The target is histone H2A from Nephilidae.

Target sequence: MPGKTKKKLSKYEKYLRHKNIAIDWVRNNLKEIIKGDVDHETALYMASVLDYAIAEVVEVSNEIANARHSPSGVIEVEDIKATLDLDLELHQLFETCMIIYEMWRYYDSM

Starting binder: MKKFKLTKEQAELAYKATKDFAKSKLEFLRKNRGVNNPISKEAEEEVVKQIQKVFIVLIGKLLES

Co-folded model of the target and the binder:
């Protein structure tokens, strides 16, 4: 159906452009961090994971802050921490990453 | 035995990148996804710290392959 997606430039195109900017941004920072090239599929994967994690943490924390009836209507640290405990997928993701990250703090040069 | 491939300097660069990425994404969410509450400075820093751990782990896995 050729006319199905032709002229929806505002909302959908803005979202796609935001995603592509995030991919390029991750790719450019990876080049700086590892001093090497990263292919598109790798950058896409990493940007997608980071984008998902941030979006889910912030969106769920916003809901918790609303339910908590925050005096200022502000997302606080406790809302972030509650989100990581409440959302099973995020909990597992961040627990796994925390374990690995802690191993890196005890850096083992080979 | 798993080999740690990131230096402390690389981890700091990853932190700075995560901070900028999160700030950009937070602005997008506020404008486009119904995040109606502002986020405190302390909460934003917590998000950055948590996401940095994910980013560093992903970088480490990339370097292992």
């Amino acid at each position: 159906m050729p006319g199905k997606t032709k002229k929806k430039l505002s909302k959908y195109e803005k979202y796609l452009r935001h995603k592509n900017i995030a991919i390029d941004w991750v790719r450019n920072n990876l080049k700086e961090i590892i001093k090497g090239d990263v292919d598109h599929e790798t950058a896409l994967y990493m940007a997608s994971v980071l984008d998902y994690a941030i979006a889910e943490v912030v969106e769920v924390s916003n809901e918790i802050a609303n339910a908590r009836h925050s005096p200022s209507g502000v997302i606080e640290v406790e809302d972030i921490k509650a989100t990581l405990d409440l959302d099973l997928e995020l909990h597992q993701l961040f627990e796994t990453c925390m374990i690995i990250y802690e191993m890196w703090r005890y850096y083992d040069s080979m | 035995m798993k080999k740690f491939k990131l230096t402390k300097e690389q981890a700091e660069l990853a932190y700075k990148a995560t901070k900028d990425f999160a700030k950009s994404k937070l602005e997008f969410l506020r404008k486009n996804r119904g995040v109606n509450n502002p986020i405190s400075k302390e909460a934003e820093e917590e998000v950055v710290k948590q996401i940095q751990k994910v980013f560093i782990v992903l970088i480490g896995k990339l370097l292992e392959s």

Every structure and binding outcome here is a computer prediction, and none has been measured.

## Design 1

The starting binder is the current lead. V54A+V57K changes its second helix, where V54 touches target L50, L93, F94 and C97, and V57 touches target C97 and I100. Is this a predicted downgrade?

Result: Yes, a large one. A54 only grazes the target, K57 meets target F94 instead, and neighboring binder residues lose F94. Alanine probably underfills this greasy patch, while lysine brings it an unwelcome charge.

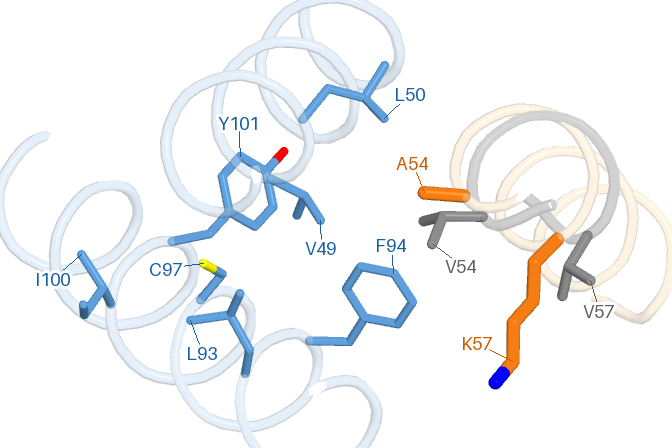
V54A+V57K near target L50, F94, C97 and I100, with old side chains gray, new ones orange and target residues blue. Dashes in these pictures mark polar contacts in a single prediction; the description keeps to bonds found in a majority of the models.

## Design 2

In F28N+E42H+L58W, the original F28 rests against target H18, E42 brushes target V77, and L58 meets target M46 and V49. Does the modelled complex tighten or loosen?

Result: It loosens. N28 loses H18, H42 stays peripheral, and W58 adds target Y45. Losing the ring at 28 or crowding position 58 may outweigh that addition.

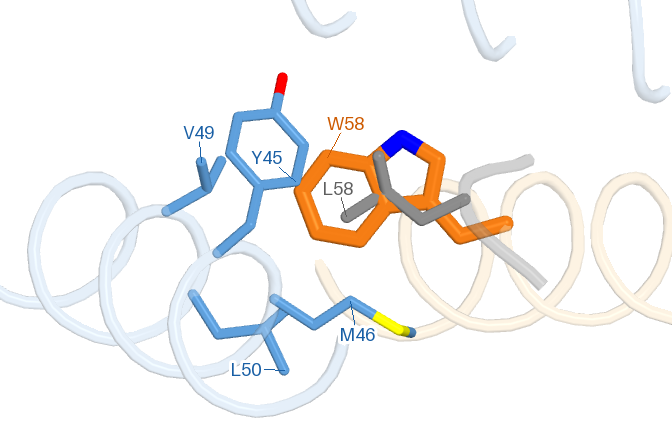
L58W beside target Y45, M46 and V49.

## Design 3

K25M+V54W+L63Y replaces a lysine salt-bridged to target D51, the valine against target L50 and F94, and a leucine on target I34. Rate its predicted effect: helps, hurts or neutral?

Result: It hurts badly. M25 cannot form the salt bridge, Y63 keeps I34, and W54 shifts to target A53, V57, L88 and L90. Distant contacts with target I33 and W104 also go, suggesting that tryptophan's bulk displaces the binder.

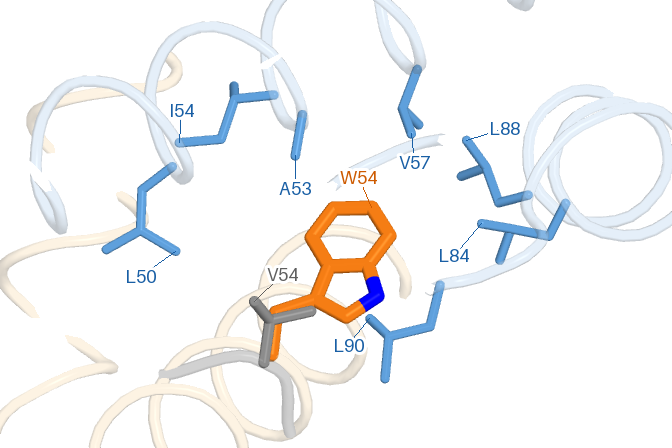
V54W among target L50, A53, V57, L88 and L90.

## Design 4

L13R+V57T alters the binder's contacts with target I33 and with target C97 and I100, respectively. Would predicted binding be unaffected?

Result: No, it drops. R13 trades I33 for a salt bridge to target E32, but sits near the like charge of target K35. T57 keeps valine's partners. Both mutations make a hydrophobic contact site more polar, a plausible cost.

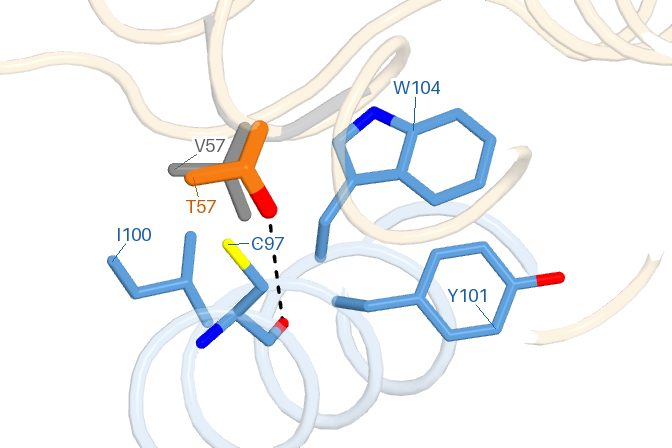
V57T beside target C97 and I100.

## Design 5

Consider F21Y+K25Y+Q50R. Binder F21 lies among target A22, W25, V26, L50, D51 and I54, K25 pairs with target D51, and Q50 touches target L84 and F94. What would you expect?

Result: Expect stronger binding, and this becomes the current lead. Y21 hydrogen-bonds to D51, Y25 lies against target H18, D51, I54 and A55, and R50 keeps glutamine's partners. The tyrosines may replace the salt bridge with a hydrogen bond and broad ring contact, though no mutation is tested alone.

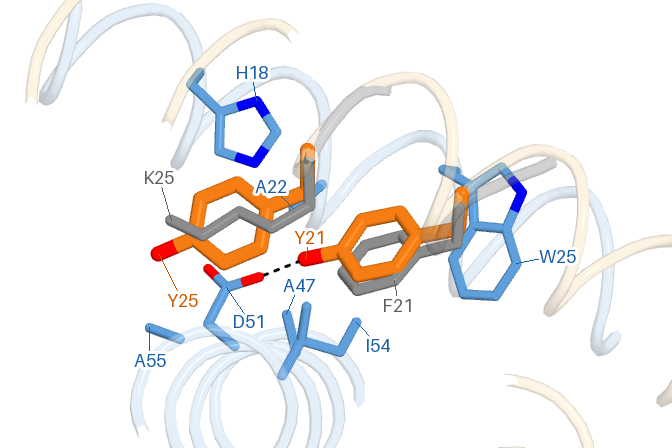
F21Y+K25Y near target H18, W25, D51 and I54.

## Design 6

In A17Q+N36K+A43R, the original A17 touches target W25 and N29, N36 hydrogen-bonds to target N62 and N66, and A43 sits against target E76, V77 and I80. Is this a stronger predicted binder than the current lead?

Result: No, far weaker. The model cannot place it reliably, so its contacts are unknown. Long side chains may not fit where the alanines sat, and the asparagine's hydrogen bonds may be missed.

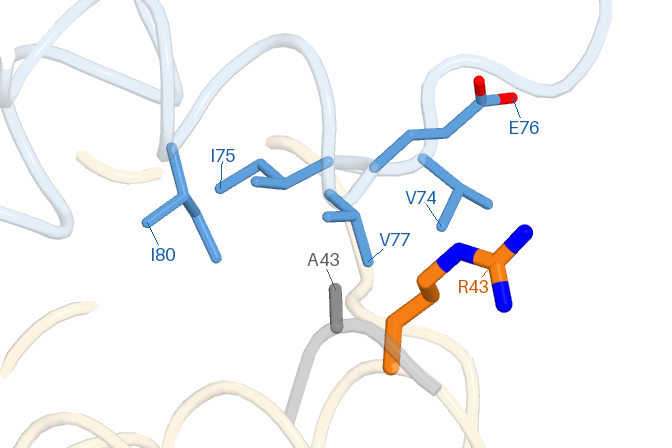
A43R with target E76, V77 and I80.

## Design 7

F4Y+Y25F+E42M changes the binder ring on target W104, the tyrosine near target H18 and D51, and the glutamate skimming target V77. Should it count as a predicted downgrade?

Result: Yes. Y4 largely leaves W104, while F25 and M42 keep their predecessors' contacts. Binder K5 gains a salt bridge to target D108, but binder N36 loses a backbone hydrogen bond to target N62. These shifts leave the cause unclear.

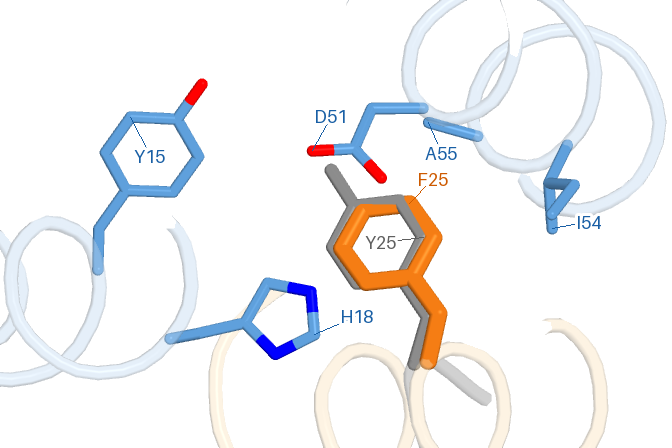
Y25F beside target H18, D51, I54 and A55.

## Design 8

Q10M+E42W+E64K replaces a glutamine hydrogen-bonded to the backbone of target I33, and glutamates that graze target V77 and W104. Is the modelled complex tighter or looser?

Result: Neither, and the current lead stays. M10 touches I33 without the hydrogen bond, W42 remains marginal, and K64 settles against W104. The bond may be dispensable, or offset by new contacts, including some with target R105 and D108.

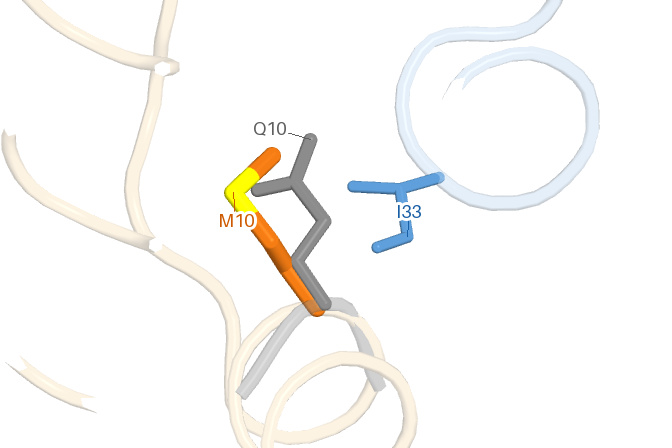
Q10M next to target I33.

## Design 9

Before R50I+I59M+E64N, binder R50 touches target L84 and F94, I59 touches target L30 and I33, and E64 brushes target W104. Is the change predicted to help, hurt or do nothing?

Result: It hurts greatly. I50 and M59 keep the same partners, and N64 has no lasting contact. Binder V47 and I51 lose target V57 and F94, hinting at a shifted helix, but the local contacts do not explain so large a drop.

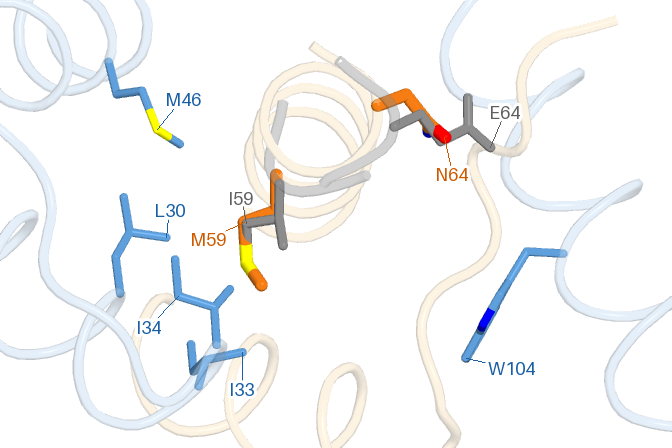
I59M+E64N with target L30, I33 and W104.

## Design 10

K31Y+E46I+L62E changes a lysine with no lasting target contact, a glutamate on target I80, and a leucine lightly touching target I34, V38 and T42. Does predicted binding stay the same?

Result: No, it falls sharply. Y31 finds no partner, I46 moves to target V77, and E62 only grazes T42. A charge beside that mostly nonpolar patch could be costly.

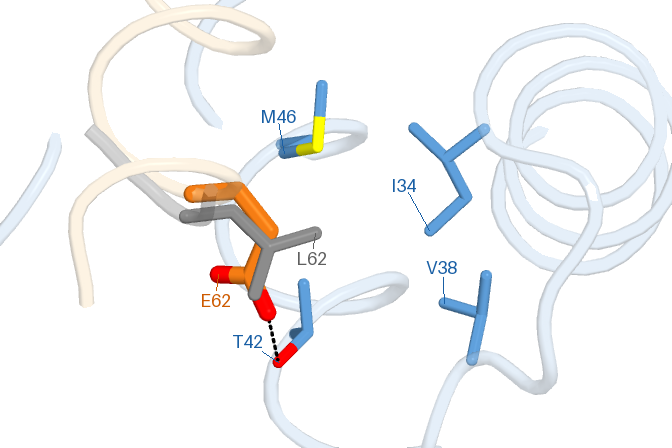
L62E near target I34, V38 and T42.

## Design 11

In L6Q+I39V+E64P, the original L6 meets target Y101 and W104, I39 meets target I75, and E64 skims W104. What should happen to binding?

Result: Expect it to weaken. Q6 loses W104, V39 keeps I75, and P64 makes no stable contact. Glutamine probably covers the tryptophan less well, and proline may fray the helix end.

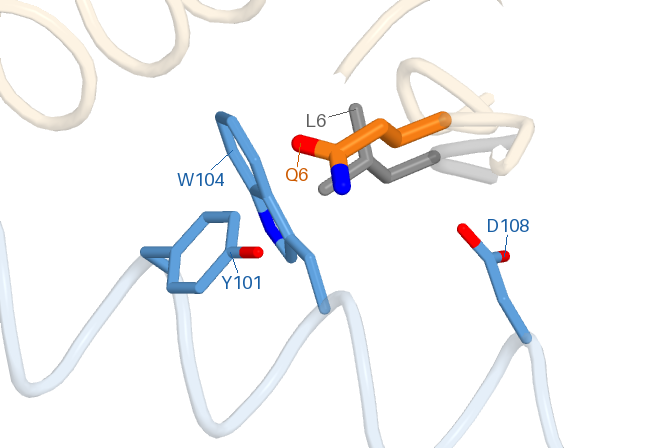
L6Q with target Y101 and W104.

## Design 12

Y25N+A43K+F55L alters the tyrosine against target H18 and D51, the alanine against target E76, V77 and I80, and the phenylalanine among target W25, L30, I33, M46 and L50. Does it beat the current lead in predicted binding?

Result: No, it is much weaker, with no dependable binding arrangement. Two large rings are gone and position 43 again carries a long, charged side chain; any of these could be responsible.

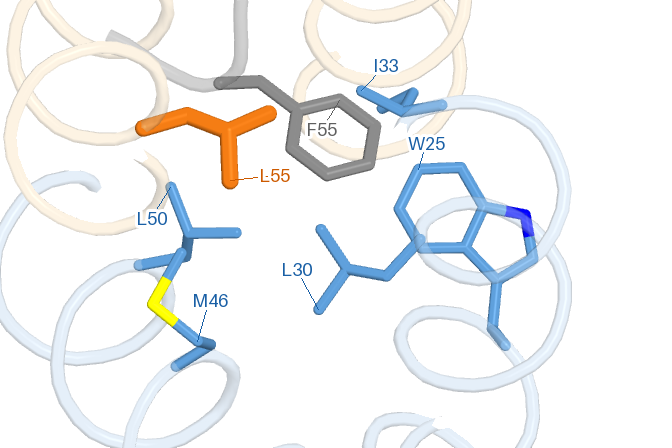
F55L with target W25, L30, I33, M46 and L50.

## Design 13

F4L+R33M replaces the binder's ring on target W104 and its arginine salt-bridged to target E59. Is this a downgrade in the model?

Result: No, an upgrade, and it becomes the current lead. L4 retains W104, M33 lies against target K11, K14 and Y15, and binder N32 gains a backbone hydrogen bond to K14. Methionine plausibly suits the ring and the lysines' hydrocarbon stems, where arginine would face like charges, though L4 may contribute too.

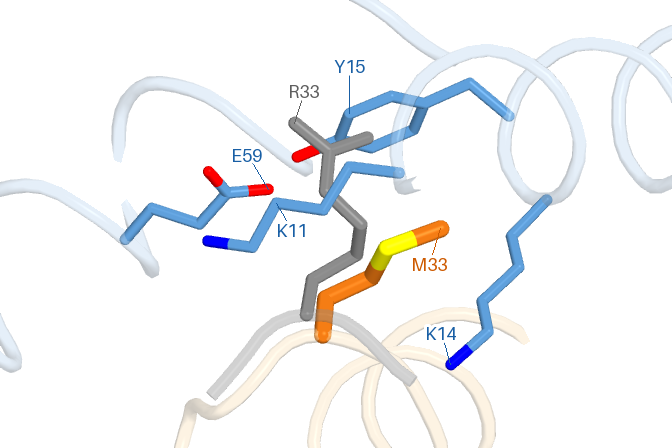
R33M among target K11, K14, Y15 and E59.

## Design 14

Take Y25I+S40D+F55M. Binder Y25 spans target H18, D51, I54 and A55, S40 hydrogen-bonds to target I75 and E76, and F55 touches target W25, I33, M46 and L50. Does the predicted complex tighten or loosen?

Result: It loosens. I25 keeps only H18 and I54, D40 only the backbone bond to I75, and M55 only M46. The smaller side chains likely leave gaps, and aspartate may repel E76.

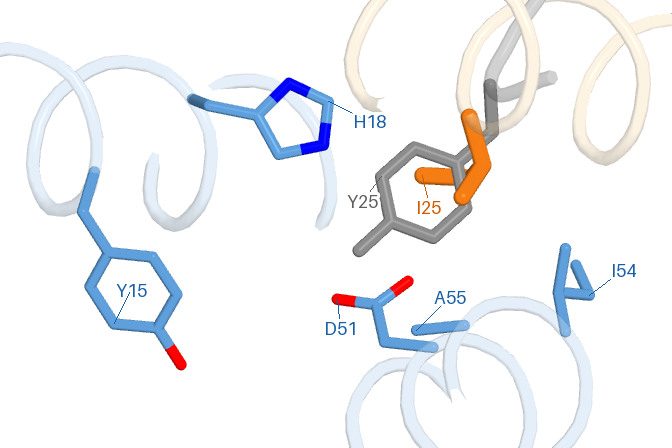
Y25I beside target H18, D51, I54 and A55.

## Design 15

G34F+A43K+V57T changes a loop glycine grazing target N62, the alanine on target E76, V77 and I80, and the valine on target C97 and I100. How would you rate its predicted effect?

Result: It hurts severely, and the binder's placement becomes uncertain. Every design with arginine or lysine at 43 has fared this way, suggesting little room there, although other mutations always came along.

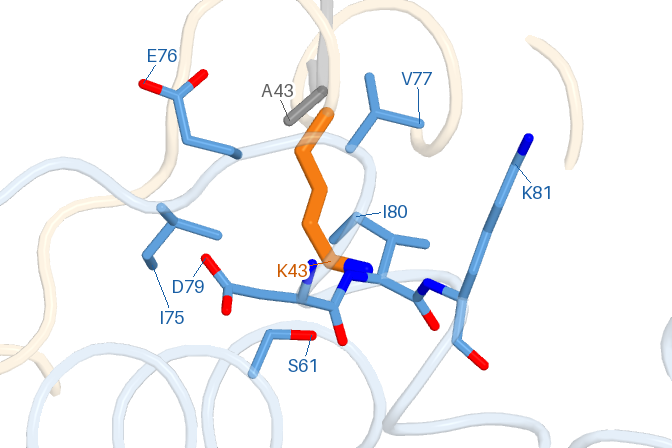
A43K, overlaid on the earlier design's pose, with target E76, V77 and I80.

## Design 16

Before L13I+M33L+K53N, binder L13 touches target I33, M33 touches target K11, K14 and Y15, and K53 touches target M98 and Y101. Is predicted binding unaffected?

Result: Yes, essentially, so the current lead stays. All keep their partners, with I13 adding target E32 and N53 adding target C97. Positions 13 and 33 seem to accept similar hydrophobic side chains.

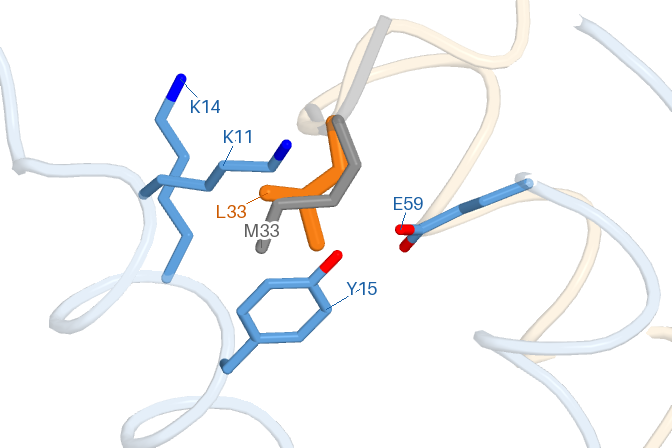
M33L beside target K11, K14 and Y15.

## Design 17

T18V+V57L replaces a threonine brushing target W25 and the valine on target C97 and I100. What do you expect?

Result: Expect weaker binding. V18 now engages target W25 and L50, and L57 keeps valine's partners, so the contacts offer no clear explanation. Position 57 may need valine's particular size and chemistry, since lysine and threonine there also accompanied losses.

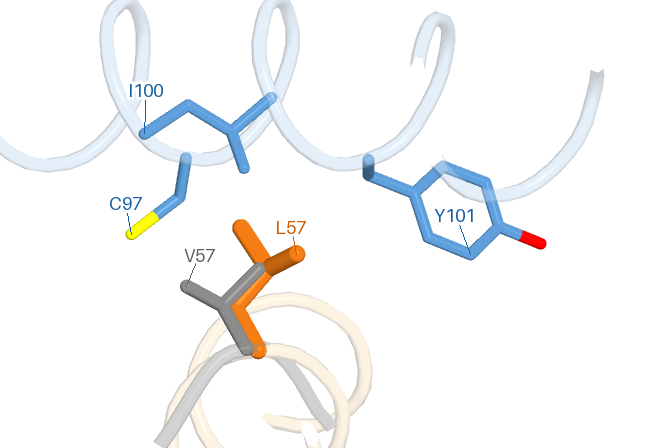
V57L beside target C97 and I100.

## Design 18

L13D+F28Q alters the leucine on target I33 and the ring against target K14 and H18. Is it predicted to bind more strongly than the current lead?

Result: No, far more weakly. D13 and Q28 only skim I33 and H18, and binder N32 loses its bond to K14. As in designs 2 and 4, polar replacements appear to give up useful hydrophobic contact.

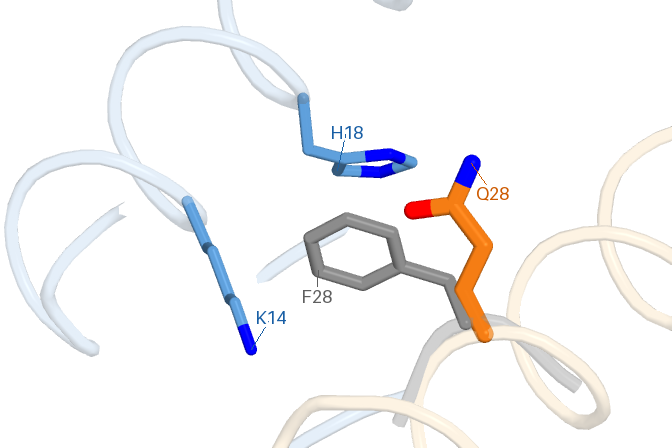
F28Q near target K14 and H18.

## Design 19

In L6I+Y15A+L26I, the original L6 grazes target W104, binder Y15 hydrogen-bonds to target Y101, and L26 touches target I54 and V58. Is this a predicted downgrade?

Result: No, an upgrade, making it the current lead. I6 rests against W104 and forms a backbone hydrogen bond to it. A15 leaves the target, I26 keeps only V58, and binder L29 gains V58. The closer fit at W104 may outweigh the lost contacts, but the mutations share the credit.

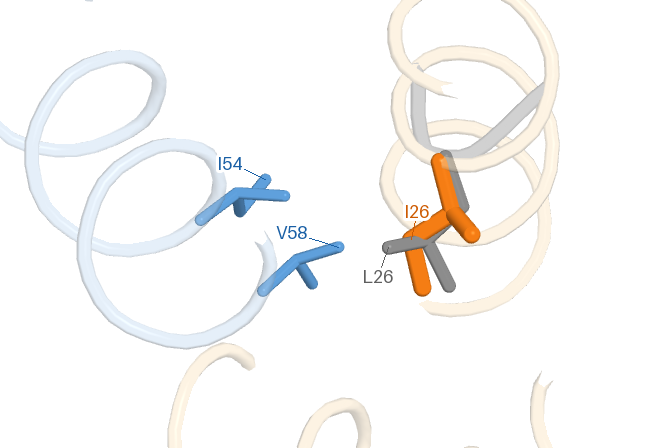
L26I beside target I54 and V58.

## What the target wants

Design 19 is the best overall, predicted to bind far better than the start. It carries F4L+L6I+Y15A+F21Y+K25Y+L26I+R33M+Q50R.

Final binder: MKKLKITKEQAELAAKATKDYAKSYIEFLRKNMGVNNPISKEAEEEVVKRIQKVFIVLIGKLLES

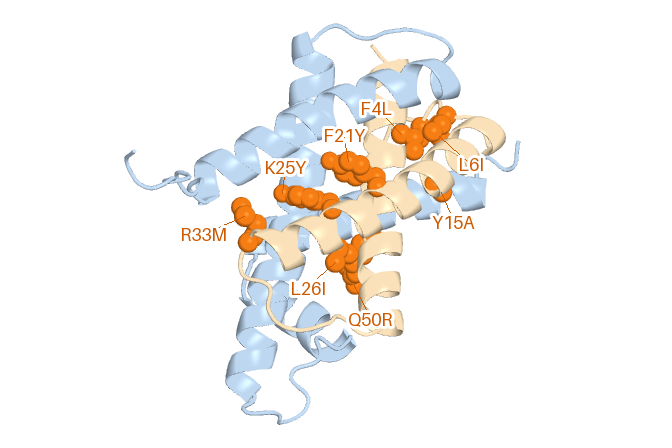
The final complex, with the target pale blue, the binder pale orange and side chains changed from the start as orange spheres.

The predictions favor a broad hydrophobic interface with a few well-placed hydrogen bonds, though positions were always tested in combination. On the binder's first helix, they favor tyrosines at 21 and 25 around target H18 and D51, phenylalanine at 28, and leucine or isoleucine at 13 against target I33. In the loops, they favor aliphatic residues at 4 and 6 on target W104, and methionine or leucine at 33 against target K11, K14 and Y15. Binder N36, N37 and S40 supply hydrogen bonds to target N62, N66, I75 and E76.

On the second helix, the predictions favor alanine at 43, valines at 54 and 57 near target C97, and phenylalanine at 55 against target M46 and L50. They disfavor long charged side chains at 43, resizing the valines, shrinking the rings at 25 and 55, and polar or charged residues at 13, 28, 57 and 62.